Changing a nanobody against a Streptomyces DUF190 protein

The target is a DUF190 domain-containing protein from Streptomyces.

Target sequence: MSWTTVPALRLTVLVADTDRRHHHPLCSEIVRRAHAAGLAGASVFHGVEGFGAGRTVHTTRLVSMADDLPVMVVVVDSAERIHAFLPQLEELDVEGPVTLEPVQEVRFTASGGTTP

Starting nanobody, numbered sequentially rather than by an antibody scheme: QVQLQESGGGLVQAGGSLRLSCAASGNISNIVLMGWYRQAPGKERELVASIFLGTELTYADSVKGRFTISRDNAKNTVYLQMNSLKPEDTAVYYCAALKVKALITPLTLTGLKYYWGQGTQVTVSS

The two are predicted to dock like this:
């Protein structure tokens, strides 16, 4: 058993839990499109407190501020697949920050093959 | 508005070469990516090659080692040198530019807007 690393990108999209597109939560629509595009995976993380461009802090600790909570959608895949996917974020009119972070993906090989 | 002008497509025999050009004009501030996509009949548009932030090159696996993307910063022009062409490379090739409203850091983008050229046909005969 051996392992190696392969360069990848971590795509992170920040949206509000109240954002909707085509009658669905925006975070769910991003996941659906990522799945349809054949990306390796997509994960949604619901925040309990945060603020964005509006500078109002939203938090589950206060009932009057428990709306527009931050949601983070994370995808890790090759640079090729992530860049090919970005037009769909533009099509969905994603307004929040989109981050692209270089990472190394660990892969295990049984026969000591060369990874690309 | 960003306008993309493509040139260089055509008919070529397998094993041959073509060089595509794409010049960007108009309001070209905050373009963070330029590159090439292609679409064959009955298939979805796919990324061929791109340059992110002027320095980070990405290639589709199917073209690695045969295609080279480059940029002339002074002319806001990207090129795709296509060598060892195969019939499978037959497609309409589209230039693309990604413009952002703000680039807070090199890793943080907001206000994504894609602009596309009209496309140029590349046909590789066997």
């Amino acid at each position: 058993m051996s392992w190696t690393t392969v360069p990848a990108l971590r795509l992170t999209v920040l949206v509000a839990d109240t954002d909707r597109r085509h009658h669905h939560p925006l975070c769910s629509e991003i996941v659906r499109r990522a799945h349809a595009a054949g990306l390796a995976g997509a994960s949604v993380f619901h925040g309990v407190e945060g603020f964005g461009a509006g500078r109002t802090v939203h938090t589950t600790r206060l009932v009057s501020m428990a709306d527009d909570l931050p949601v983070m959608v994370v995808v890790v895949d090759s640079a090729e697949r992530i860049h090919a996917f970005l037009p769909q974020l533009e099509e969905l009119d994603v307004e929040g920050p989109v981050t692209l972070e270089p990472v190394q993906e660990v892969r295990f090989t049984a026969s000591g093959g060369t990874t690309p | 508005q960003v306008q993309l002008q493509e040139s260089g497509g055509g008919l070529v025999q397998a094993g041959g070469s073509l060089r595509l050009s794409c010049a960007a004009s108009g309001n070209i501030s905050n373009i963070v990516l330029m590159g090439w996509y292609r679409q064959a009949p009955g298939k979805e548009r796919e990324l061929v090659a791109s340059i992110f932030l002027g320095t980070e090159l990405t290639y589709a696996d199917s073209v690695k080692g045969r295609f080279t993307i480059s940029r002339d910063n002074a002319k806001n022009t990207v090129y795709l040198q296509m060598n060892s062409l195969k019939p499978e490379d037959t497609a309409v090739y589209y230039c693309a530019a990604l413009k952002v409203k703000a680039l807070i850091t090199p890793l943080t983008l907001t206000g994504l807007k894609y602009y596309w050229g009209q496309g140029t046909q590349v046909t590789v005969s066997s």

All structures and binding outcomes here are a model's predictions, computed rather than measured.

L107Y/Y114F in the binder is predicted to strengthen binding. Both positions lie in CDR3. Y107 keeps the leucine's backbone hydrogen bond to L100 in a target strand and still rests against target L100 and P102, now with a broader, aromatic side chain. F114, like the tyrosine before it, covers L86, P87 and E90 on a target helix, where shedding a hydroxyl may suit the partly nonpolar surface. Binder S50 also gains a hydrogen bond to target H83. Neither change can be credited alone, and both enter the incumbent, the best design so far.

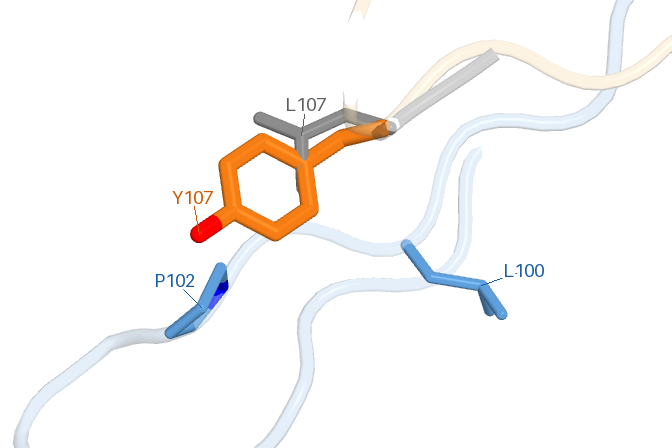
L107Y beside target L100 and P102, with the old side chain gray, the new one orange and target residues blue. The close-ups each come from a single predicted structure, whose polar contacts are dashed; the text goes by what most predictions agree on, which may be fewer bonds.

F114W, made on this incumbent, is a probable large impairment. The phenylalanine fits against target L86, P87 and E90, whereas the tryptophan design cannot be placed reliably on the target. The double ring may be too bulky for this spot on the helix. F114 stays.

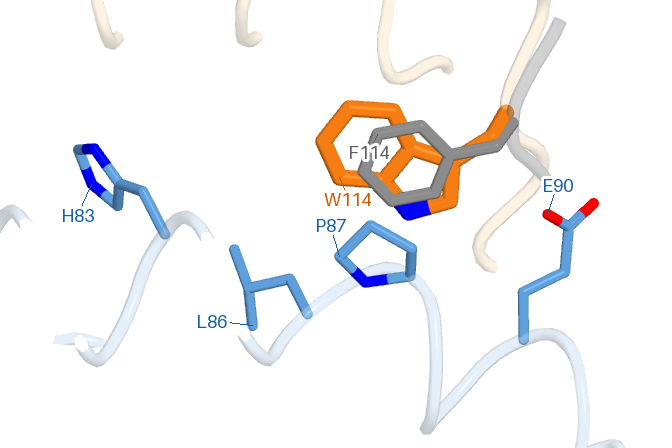
F114W with target H83, L86, P87 and E90.

Against the incumbent, L109I/F114I ranks lower for predicted binding. In CDR3, I109 preserves the backbone hydrogen bond to target V98 and adds contact with target L100. I114 still meets target P87 and E90, with a backbone hydrogen bond to the latter, but no longer reaches L86. Binder Y37 also loses target P87. Thinner coverage of the helix may outweigh the gains, and neither change is kept.

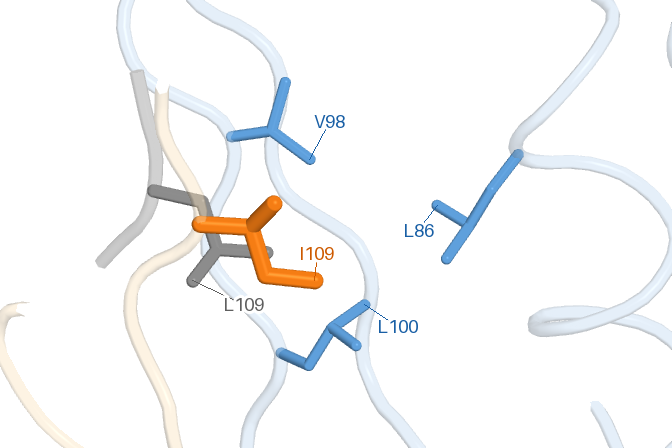
L109I with target L86, V98 and L100.

Y107M/K113A weakens modelled binding. M107 makes the same contacts with the target strand as the tyrosine. Further along CDR3, alanine gives up the salt bridge from K113 to target E90 and only grazes that glutamate. The lost charge pair is the likelier cause, although it is not tested alone. A new contact between binder L112 and target E90 does not rescue the design, and the incumbent stands.

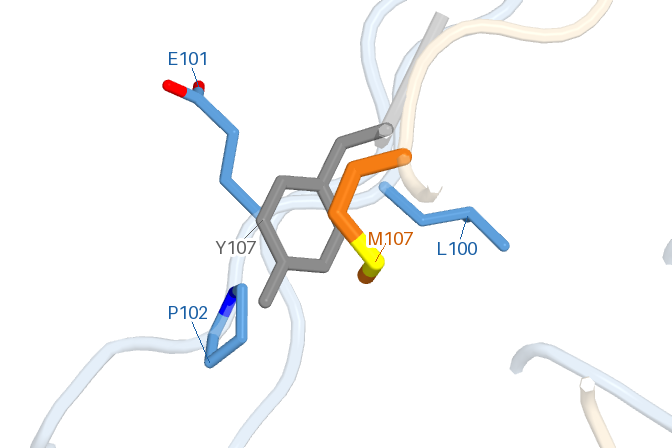
Y107M with target L100, E101 and P102.

For L33Y/T108I, the prediction is a severe impairment. In the incumbent, L33 of CDR1 lies against target H83, and T108 of CDR3 against target T99. The new design yields no dependable complex, so its contacts cannot show whether the larger ring or the loss of threonine's hydroxyl is responsible. Both changes are dropped.

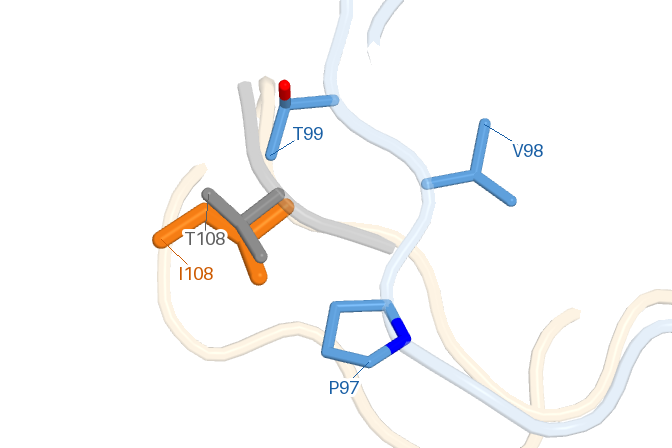
T108I with target P97, V98 and T99.

The F52N/L109D design ranks far below the incumbent in computed binding. F52 in CDR2 spans target H83 and L100, while binder L109 pairs its backbone with target V98. With both replaced, the model finds no convincing placement. Asparagine removes a broad nonpolar face and aspartate brings charge close to hydrophobic strand residues, either of which could be costly. The incumbent is retained.

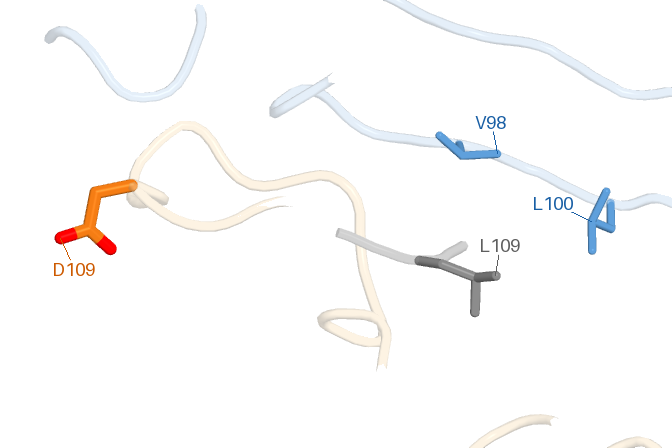
L109D laid onto the earlier design's pose, with target V98 and L100.

L33F/L109P is expected to weaken binding greatly. The incumbent's L33 touches target H83 and its L109 bonds to the backbone of target V98, but the new design has no trustworthy bound structure to compare. Proline lacks an amide hydrogen and restricts the backbone, so it plausibly disrupts pairing with the strand. A cost from F33 cannot be excluded, and neither change goes forward.

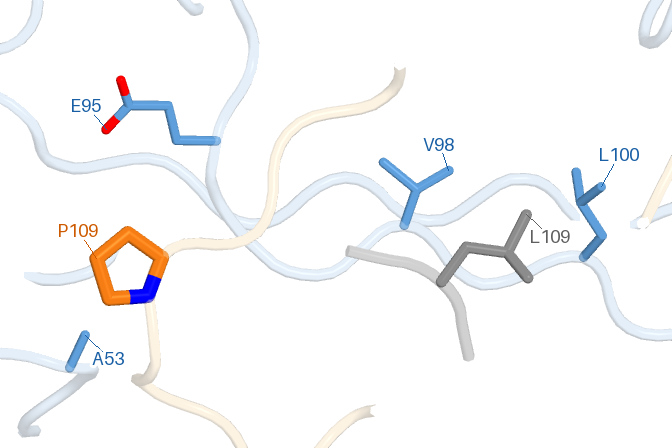
L109P laid onto the earlier design's pose, with target A53, E95, V98 and L100.

I28L/T110I is a probable improvement. Binder position 28, in CDR1, has no lasting contact with the target before or after. In CDR3, T110 sits against P97 in a target loop, whereas I110 only brushes target E95 and P97. These contacts do not explain the gain or assign it to either change. Both join the incumbent.

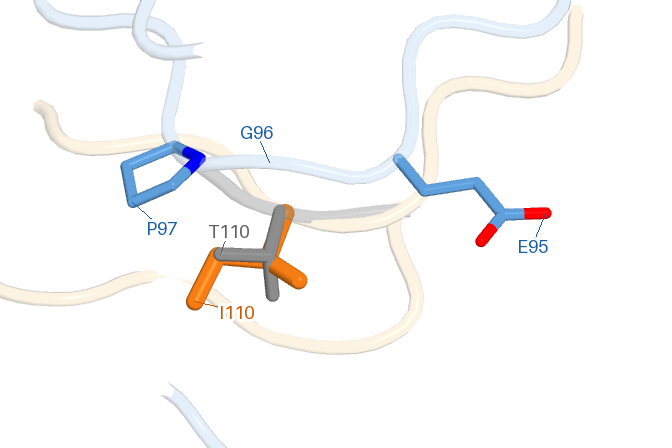
T110I with target E95, G96 and P97.

Compared with that incumbent, S50K/F114Y ranks far lower for predicted binding. S50 in CDR2 hydrogen-bonds to target H83 and F114 covers target L86, P87 and E90, while the changed binder settles into no reliable position. The starting design accommodates Y114, so suspicion falls on the long, charged lysine replacing a small serine. The pair is discarded.

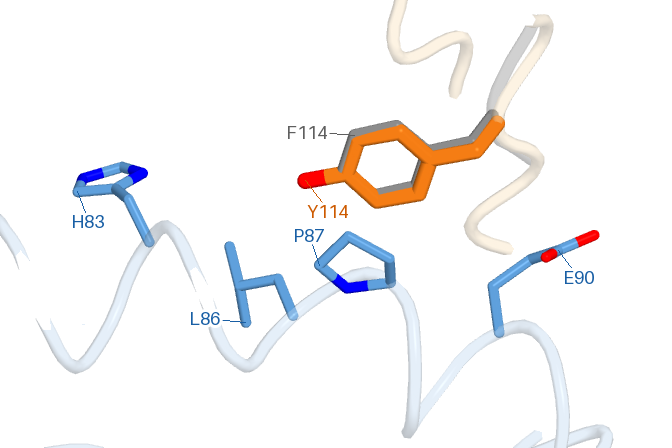
F114Y with target H83, L86, P87 and E90.

F52Y strengthens computed binding. The CDR2 ring gives up its contact with target H83 and keeps the one with target L100. Elsewhere, binder L109 now reaches target L100, and binder I110 settles against target P97. No hydrogen bond from the added hydroxyl to the target appears, so the benefit may come from closer seating of CDR3 along the strand. Y52 becomes part of the incumbent.

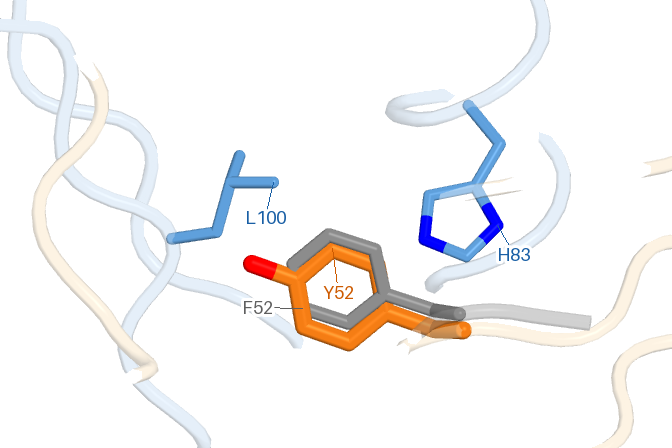
F52Y with target H83 and L100.

S50T/L112Q is a likely major impairment. T50 preserves the serine's hydrogen bond to target H83. In CDR3, L112 nestles against target V98, but the glutamine only skims target E90, V94 and V98. Binder L47 also loses target E80, binder L109 loses target L100, and the backbone of binder F114 loses its hydrogen bond to target E90. A polar amide at a hydrophobic contact may loosen the interface, though threonine's extra methyl could contribute. Neither change is kept.

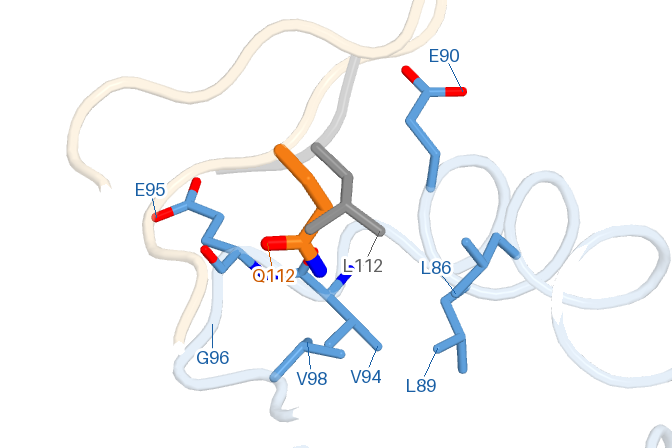
L112Q with surrounding target residues, including E90, V94 and V98.

The L33P design falls far below the incumbent in predicted binding. Leucine leans on target H83, whereas proline makes no sustained target contact, and binder L109 loses target L100 as well. This single change shows that position 33 matters, probably through side-chain reach, the shape of the CDR1 backbone, or both. L33 stays.

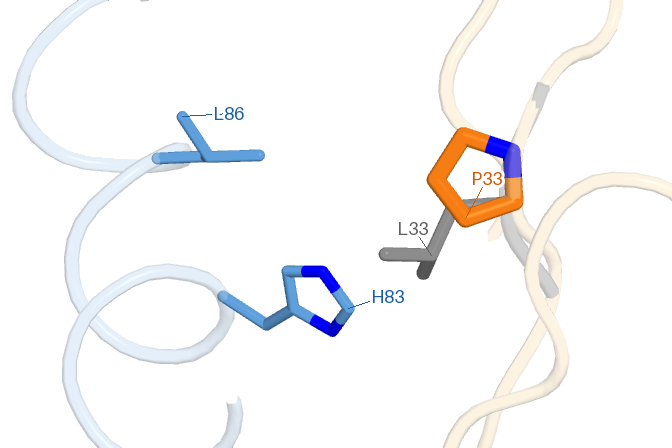
L33P with target H83 and L86.

T58K/F114W sharply weakens modelled binding. T58 in CDR2 lies against target A79 and E80, and F114 meets L86, P87 and E90 further along the target helix. Lysine might seem a good partner for E80, but no credible complex emerges. Because F114W alone is already very damaging in an earlier design, this result says little about K58. The incumbent is unchanged.

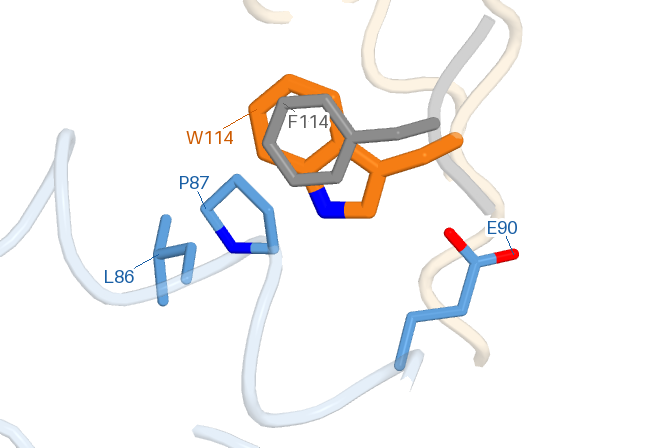
F114W with target L86, P87 and E90.

For L98I in the binder's CDR3, the forecast is a large impairment. Isoleucine turns the leucine's glancing contact with target L86 into a fuller one, but two framework contacts disappear: binder L47 with target H83, and binder A60 with target E80. Branching next to the backbone may shift how the nanobody sits on the helix, so a local gain can accompany an overall loss. Binder L98 is retained.

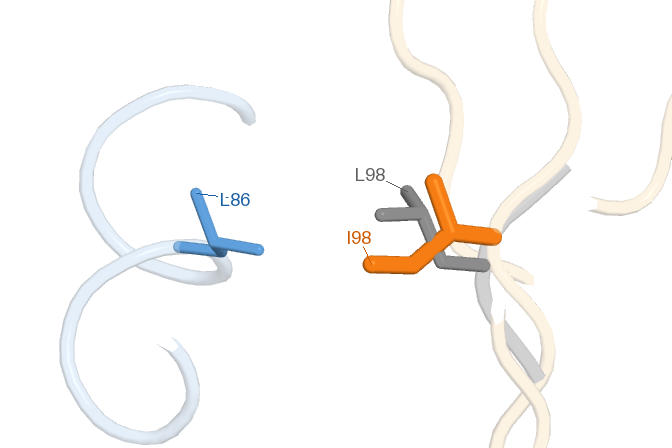
L98I with target L86.

Set against the incumbent, Y52L ranks lower for computed binding. The leucine contacts target H83 instead of target L100. Binder L109 also loses target L100, and binder F114 loses its backbone hydrogen bond to target E90. Both phenylalanine and tyrosine reach the strand from position 52, which suggests that an aromatic ring offers reach that leucine lacks. Y52 stays.

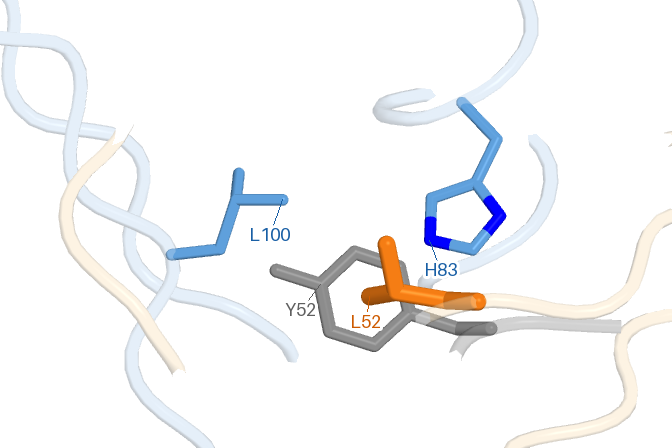
Y52L with target H83 and L100.

L33F/L98V is predicted to weaken binding substantially. F33 maintains the contact with target H83, while the shorter valine loses binder L98's light touch on target L86. That small difference hardly explains so large a drop. Valine shares isoleucine's branching next to the backbone, which may be unwelcome at binder position 98, but the bulkier F33 could also be responsible. Neither change is adopted.

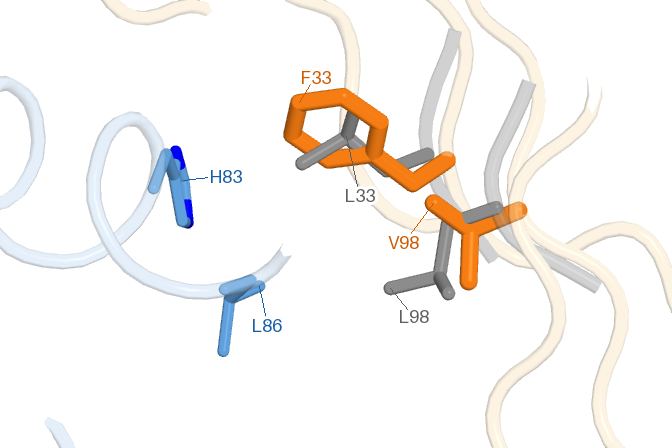
L33F/L98V with target H83 and L86.

The best design overall carries I28L/F52Y/L107Y/T110I/Y114F. Its predicted binding ranks far above that of the start, and its modelled interface is moderately confident.

Final sequence: QVQLQESGGGLVQAGGSLRLSCAASGNLSNIVLMGWYRQAPGKERELVASIYLGTELTYADSVKGRFTISRDNAKNTVYLQMNSLKPEDTAVYYCAALKVKALITPYTLIGLKFYWGQGTQVTVSS

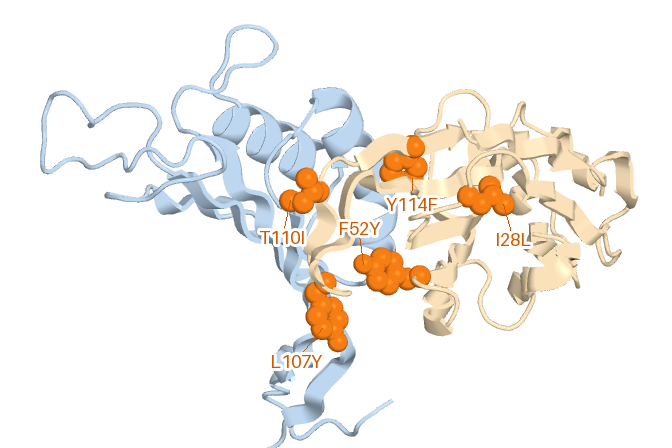
The whole final complex, with the target pale blue, the binder pale orange and side chains that differ from the start as orange spheres.

The predictions favor a binder that holds both the target's strand and its helix. Along the strand, binder positions 107 and 109 make backbone hydrogen bonds to target L100 and V98, with tyrosine and leucine there in the best design. Binder L112 adds hydrophobic contact with target V98, and binder I110 meets P97 in the adjoining target loop. Binder position 52 does best with an aromatic ring against target L100, and tyrosine there is the only gain traced to a single change.

Along the helix, the predictions favor leucine at binder position 33 and a small hydrogen-bonding serine at 50, both facing target H83. They also favor phenylalanine at 114 over target L86, P87 and E90, lysine at 113 paired with target E90, and leucine at 98 near target L86.

The clearest binder changes to avoid, each tested alone, are tryptophan at 114, proline at 33, isoleucine at 98 and, less severely, leucine at 52. Paired changes argue more tentatively against aspartate or proline at 109, glutamine at 112, larger residues at 50, aromatic rings at 33, valine at 98 and removal of the positive charge at 113.